Engineer: The target is the Type 1 periplasmic binding fold superfamily protein from Owenweeksia hongkongensis.

Target sequence: MRGLFIIIVFSSLFSCSKDEDQLSEVPSLELISIGPNSVVQFEDSVVIRLAYEDGDGDLGGFPADSVNLFVVDNRNGVPFEFRIQELVPGGAEVPIKGTLSITLQNLFLTGNGSQENATFNIYAYDRAGNKSNVVKTPGVTVLE

Starting minibinder: LEFLLKQLTLVVEKGLGAEPDIDRLSDKEIDITVYYDDKKVPYEDVIQIARYMEKLINLKSDPNVKIYVINKNDQ

All structures and outcomes here are computed, and none is measured.

The first candidate changes the binder's first helix: F to L at position 3, L to D at 10 and K to P at 14. F3 rests against the target's T110, G111 and N112, while L10 and K14 lie on its F42. What happens?

Analyst: It is predicted to bind much more weakly than the starting design, which remains the current lead. D10 still meets F42, but L3 and P14 have no lasting contact, and the binder's Q7 loses its hydrogen bond to the target's Q41. Proline may disturb the helix, and leucine offers less surface than phenylalanine.

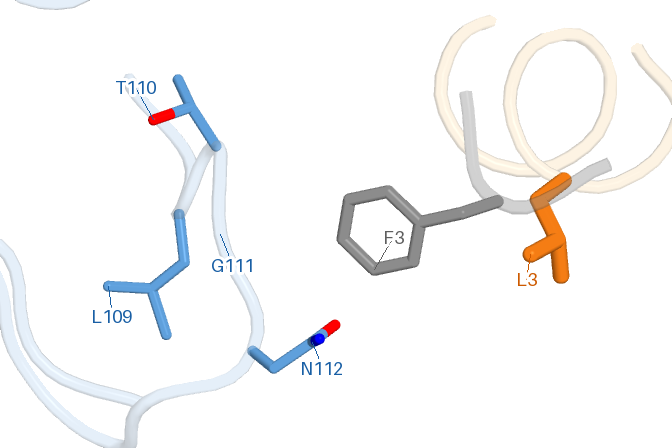
F to L at binder position 3 beside target residues L109 to N112, with the old side chain gray, the new one orange and the target's residues blue. Throughout, dashed lines are the polar contacts of just the one model drawn; the text follows the consensus of the predictions, so the two can differ.

Engineer: What about F to M at position 3, K to R at 14 and K to M at 60? Besides the F3 and K14 contacts, loop residue K60 grazes the target's N76.

Analyst: That is a poorer predicted binder. M3 reaches T110 and G111 but misses N112, and M60 has no stable partner. R14 keeps F42 and adds a salt bridge to the target's E43, which apparently cannot offset the other changes.

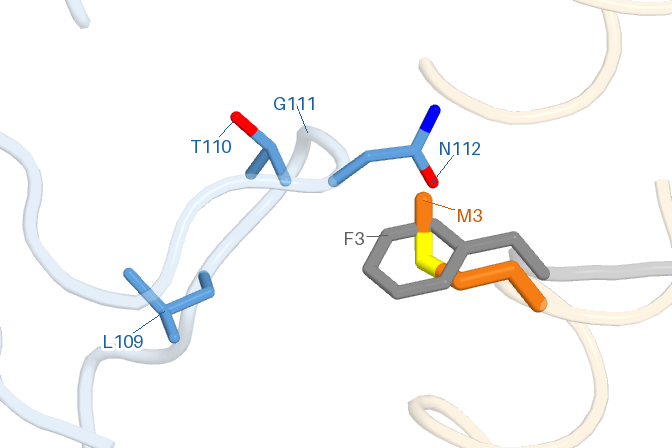
F to M at position 3, with target residues L109 to N112.

Engineer: Take L to K at position 10, I to L at 49 and Y to S at 52. L10 touches F42. In the second helix, I49 brushes the target's F80 and Q105, while Y52 hydrogen-bonds to its D73 and N76 and lies against V78, F80 and F108.

Analyst: Predicted binding is far weaker, and the binder finds no reliable placement, so new contacts can't be described. Serine is a plausible cause, since it can neither cover that hydrophobic patch nor reach as far as tyrosine's hydroxyl.

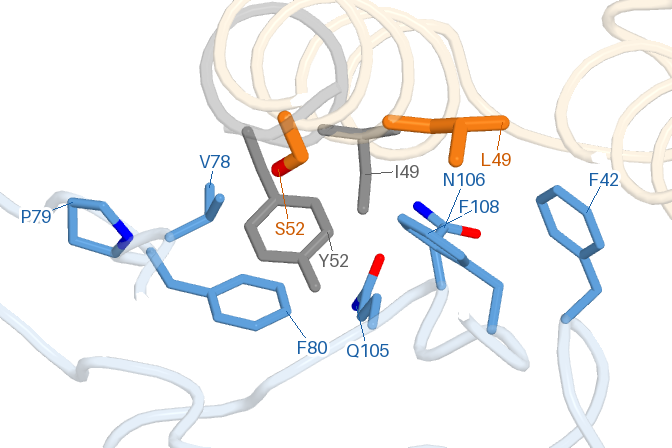
Y to S at position 52 and I to L at 49, near target residues V78, F80, Q105 and F108.

Engineer: And V to A at position 11, R to K at 51 and Y to D at 52? V11 sits against the target's F42, N106 and F108, R51 skims its V67 and E81, and Y52 holds the patch just described.

Analyst: This is a much poorer predicted binder, again with an uncertain placement. Aspartate would put a negative charge near hydrophobic residues and the acidic D73, which is probably unfavorable, though the other mutations may contribute.

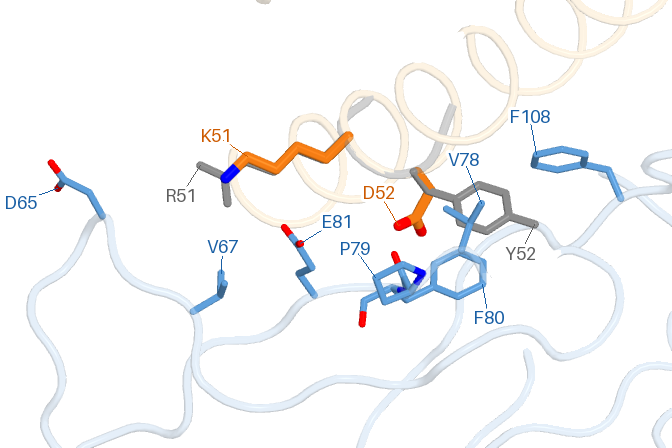
Y to D at position 52 and R to K at 51, laid onto the earlier design's pose near target residues V67, V78, F80, E81 and F108.

Engineer: Next come L to G at position 4, Q to L at 7 and K to R at 55. L4 is just within reach of T110. Q7 hydrogen-bonds to the target's Q41 and L109 backbone, and K55 touches its V78 and forms a salt bridge with E81.

Analyst: Predicted binding is essentially unchanged, so the current lead stays. G4 has no regular contact, L7 trades the hydrogen bonds for contact with T110, and R55 does what lysine did. The new hydrophobic contact may make up for the lost polar ones.

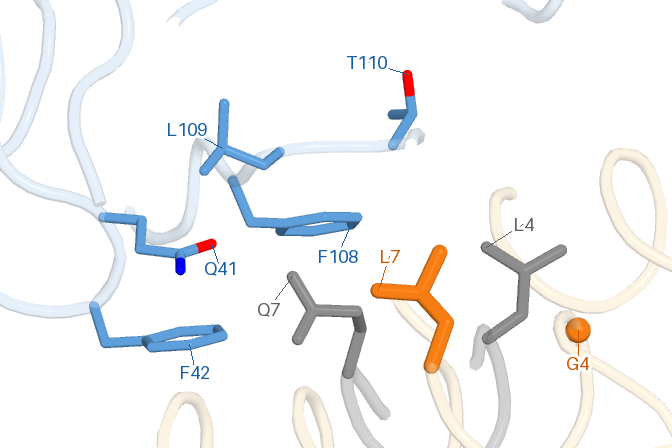
Q to L at position 7 and L to G at 4, with target residues Q41, F42, L109 and T110.

Engineer: How about F to S at position 3, L to S at 10 and D to Y at 45? F3 covers the target's T110 to N112 loop, L10 meets F42, and second-helix D45 meets Q105.

Analyst: It is predicted to bind more weakly. S3 leaves the loop, S10 hardly reaches F42, and Y45 simply keeps Q105. Q7's bond to Q41 also goes, suggesting that the smaller side chains loosen the first helix's hold.

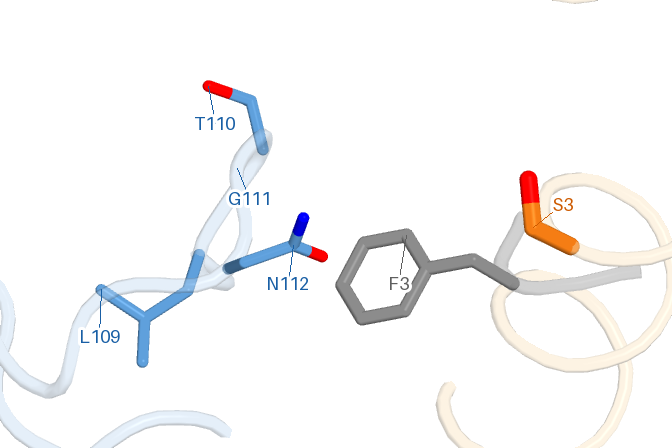
F to S at position 3, beside target residues L109 to N112.

Engineer: Consider D to L at position 45, I to Y at 49 and L to W at 59. D45 touches Q105, I49 lightly meets F80 and Q105, and L59 grazes the target's N76 and V78.

Analyst: The result is a poorer predicted binder. Y49 gains contact with F80 and F108 and a hydrogen bond to the Q105 backbone, L45 keeps Q105, and W59 only skims N76. The binder's L56 loses V78, so the bulkier residues may shift the helix, but the contacts don't clearly explain the decline.

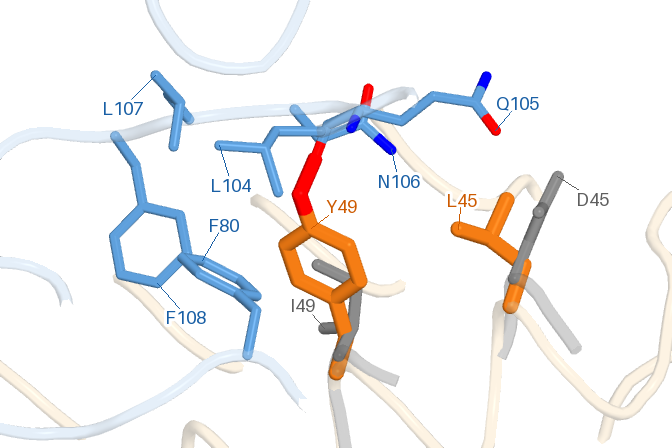
I to Y at position 49 and D to L at 45, with target residues F80, Q105 and F108.

Engineer: What of L to F at position 16, R to F at 51 and Y to H at 52? L16 brushes the target's N106, R51 brushes V67 and E81, and Y52 bonds to D73 and N76 from the hydrophobic patch.

Analyst: Binding is predicted to be much weaker. Neither phenylalanine finds a lasting contact. H52 keeps V78 and F80 and bonds to the target's P79 backbone, but loses D73, N76 and F108. Histidine seems too short to do tyrosine's job.

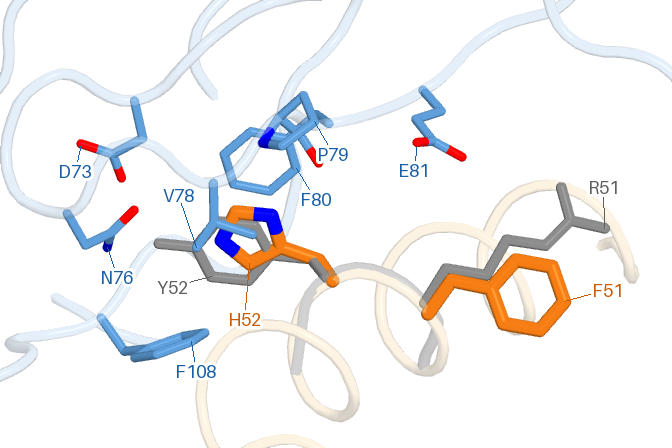
Y to H at position 52 and R to F at 51, with target residues D73, N76, V78 to E81 and F108.

Engineer: Now F to M at position 3, V to T at 11 and D to S at 45. The old residues touch the T110 to N112 loop, the F42, N106 and F108 cluster, and Q105, respectively.

Analyst: That makes a far poorer predicted binder. S45 hydrogen-bonds to Q105, but M3 comes off the loop, T11 keeps only F42, and Q7 loses its bond to Q41. The first helix's weakened contacts probably outweigh the new bond.

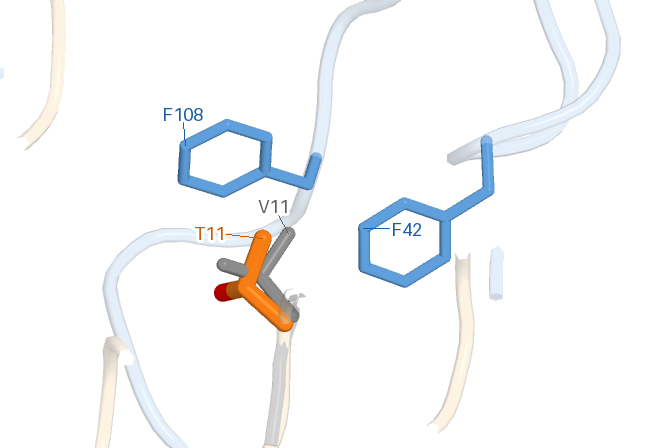
V to T at position 11 near target residues F42 and F108, with the old binder laid onto the new pose.

Engineer: Suppose we take V to I at position 11, Q to H at 48 and K to R at 55. V11 sits in that same cluster, Q48 touches the target's F82, and K55 meets V78 and E81.

Analyst: It is predicted to bind more weakly. All three keep their partners, and H48 adds a hydrogen bond to the E81 backbone, so the contacts leave this result unexplained.

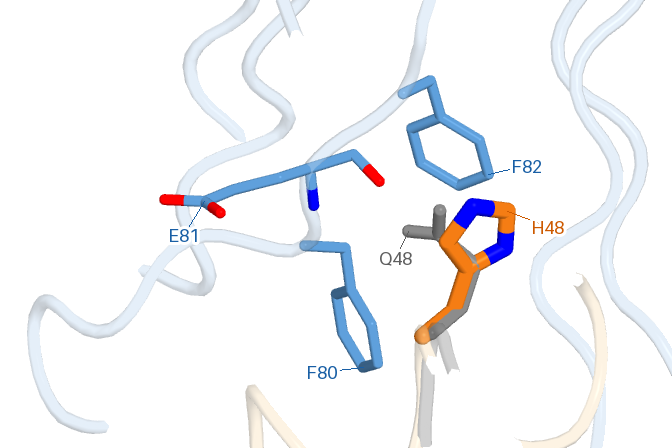
Q to H at position 48, with target residues F80, E81 and F82.

Engineer: And V to S at position 11, D to F at 23 and M to F at 53? V11 meets F42, N106 and F108, D23 is on a strand with no regular target contact, and second-helix M53 touches F108.

Analyst: This one is predicted to bind more tightly and becomes the current lead, carrying all three mutations forward. S11 keeps F42 and F108 and hydrogen-bonds to N106. F53 lies against F108, while F23 makes no lasting contact. The binder's L16 now touches Q105, and D45 hydrogen-bonds to it. A small hydroxyl and an aromatic pairing may both help, but neither is isolated.

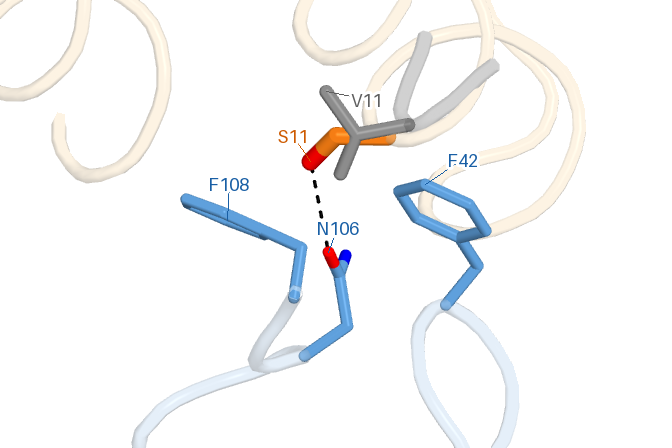
V to S at position 11, with target residues F42, N106 and F108.

Engineer: From there, what about G to Y at position 15, R to S at 51 and Y to V at 52? G15 lies at the edge of F42 and N106, R51 skims the target's D65, V67 and E81, and Y52 keeps its hydrogen bonds and hydrophobic contacts.

Analyst: Predicted binding becomes much weaker. Y15 touches N106, and S51 has no stable partner. V52 retains F80 and F108 but loses V78 and the bonds to D73 and N76, suggesting that hydrophobicity alone is insufficient there.

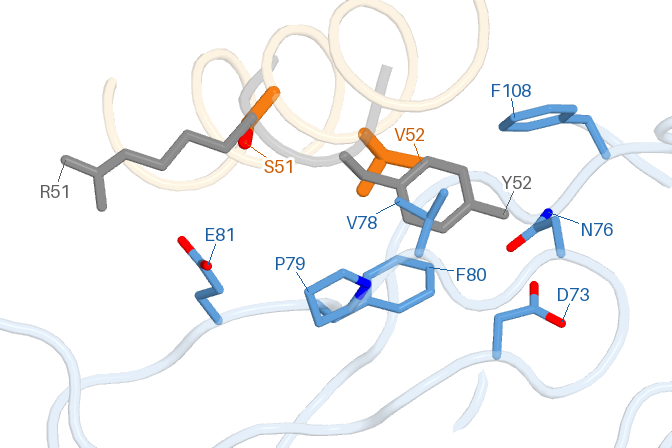
Y to V at position 52 and R to S at 51, with target residues D73, N76, V78, F80, E81 and F108.

Engineer: Then take S to F at position 11, L to F at 16 and Y to F at 52. S11 bonds to N106 beside F42 and F108, L16 touches Q105, and Y52 bonds to D73 and N76.

Analyst: It is a much poorer predicted binder. F52 still covers the hydrophobic patch but has no hydroxyl for those bonds. F11 loses F108 and the bond to N106, and F16 leaves Q105. The tyrosine hydroxyl probably matters, although crowding at position 11 could also contribute.

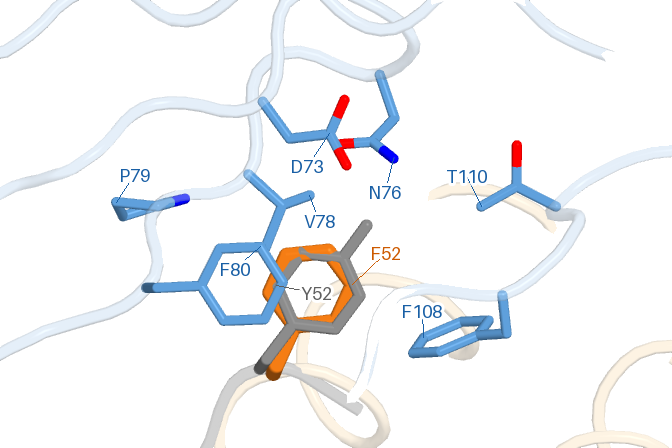
Y to F at position 52, with target residues D73, N76, V78, P79, F80 and F108.

Engineer: How do D to E at position 45, I to E at 49 and L to S at 59 fare? D45 hydrogen-bonds to Q105, I49 grazes F80 and N106, and L59 grazes N76 and V78.

Analyst: The candidate is predicted to bind far more weakly. E45 touches Q105 without the bond, E49 hovers near F80, N106 and F108, and S59 just reaches V78. The binder's K14 also loses a salt bridge that the current lead makes with E43. Placing a charge beside the target's phenylalanines is probably costly.

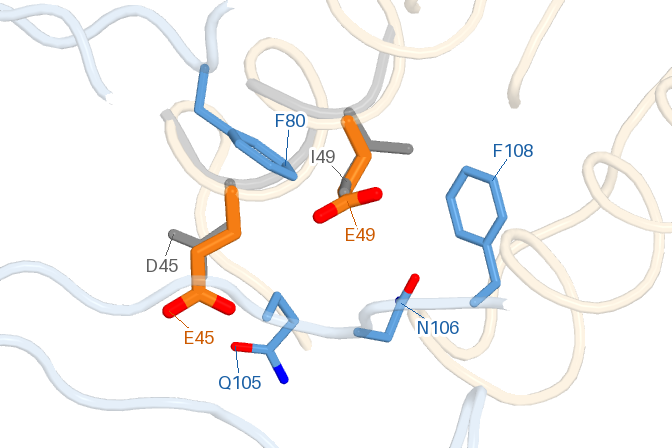
I to E at position 49 and D to E at 45, with target residues F80, Q105, N106 and F108.

Engineer: What about L to Q at position 10, P to V at 20 and I to L at 57? L10 lies on F42, while P20 on the first strand and I57 on the second helix have no regular target contact.

Analyst: That is a better predicted binder, and with all three mutations it becomes the current lead. Q10 keeps F42, and V20 and L57 remain off the interface. The binder's F3 gains the target's L109, and L59 settles against V78. A subtle adjustment of the fold is possible, but no single mutation can be credited.

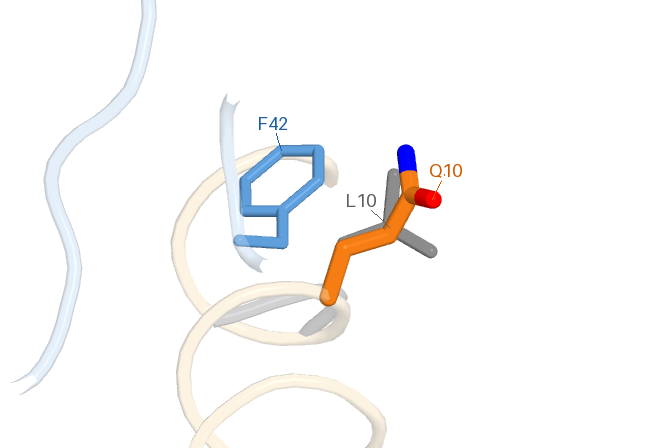
L to Q at position 10, beside target residue F42.

Engineer: And Q to H at position 7, L to Y at 16 and F to M at 53? Q7 touches F42 and bonds to Q41 and the L109 backbone, L16 meets Q105, and F53 meets F108.

Analyst: Much weaker binding is predicted. H7 keeps only the backbone bond. Y16 moves to F42 and N106, hydrogen-bonding to the latter, and M53 touches F42 and F108. S11 loses F108 and its own bond to N106, so Y16 may be displacing it.

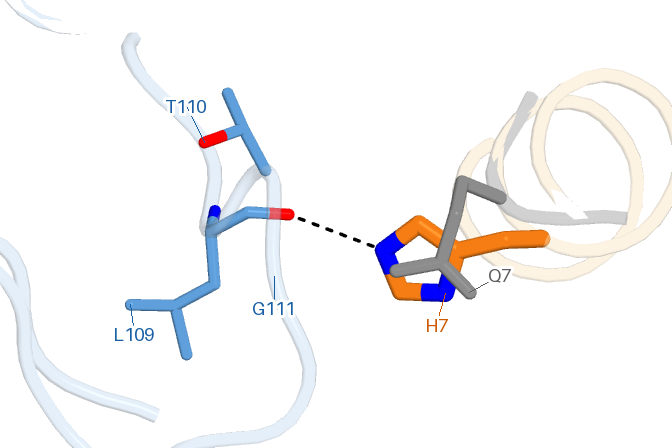
Q to H at position 7 near target residues L109 to G111, with the old binder laid onto the new pose.

Engineer: Which design is best overall?

Analyst: The one carrying Q10, S11, V20, F23, F53 and L57. It is predicted to bind much more tightly than the starting design, with a confidently modelled interface.

Its sequence: LEFLLKQLTQSVEKGLGAEVDIFRLSDKEIDITVYYDDKKVPYEDVIQIARYFEKLLNLKSDPNVKIYVINKNDQ

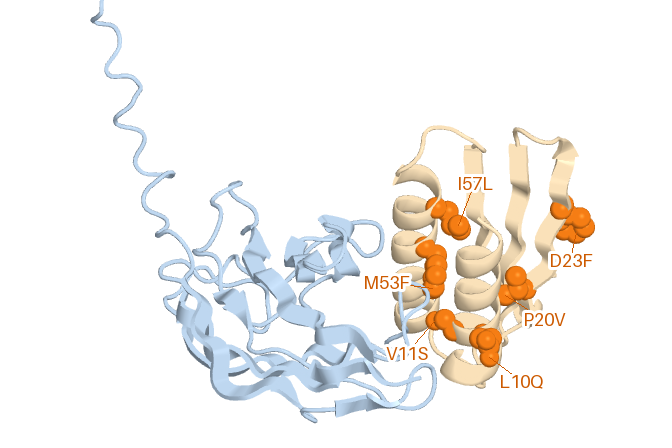
The whole final complex, with the target pale blue, the binder pale orange and the side chains that differ from the start as orange spheres.

Engineer: So what does this target want from a binder?

Analyst: The predictions favor two helices covering its hydrophobic F42, V78, F80 and F108, with hydrogen bonds around them. Tyrosine at binder position 52 has the strongest support, combining a ring for the hydrophobic patch with a hydroxyl for D73 and N76. Every candidate replacing it is a far poorer predicted binder, though each has other mutations too.

On the first helix, they favor phenylalanine at 3 against the target's L109 to N112, serine at 11 bonding to N106, and lysine at 14 pairing with E43. Glutamines at 7 and 10 flank F42, although leucine appears tolerable at both. On the second, they favor aspartate at 45 and glutamine at 48 bonding to Q105, phenylalanine at 53 against F108, a positive charge at 55 for E81, and leucines at 56 and 59 against V78.

With the same caution about combined mutations, they argue against shrinking position 3, proline at 14, aromatic residues at 11 or 16, and negative charge at 49 or 52. An added hydrogen bond or salt bridge does not by itself ensure tighter predicted binding.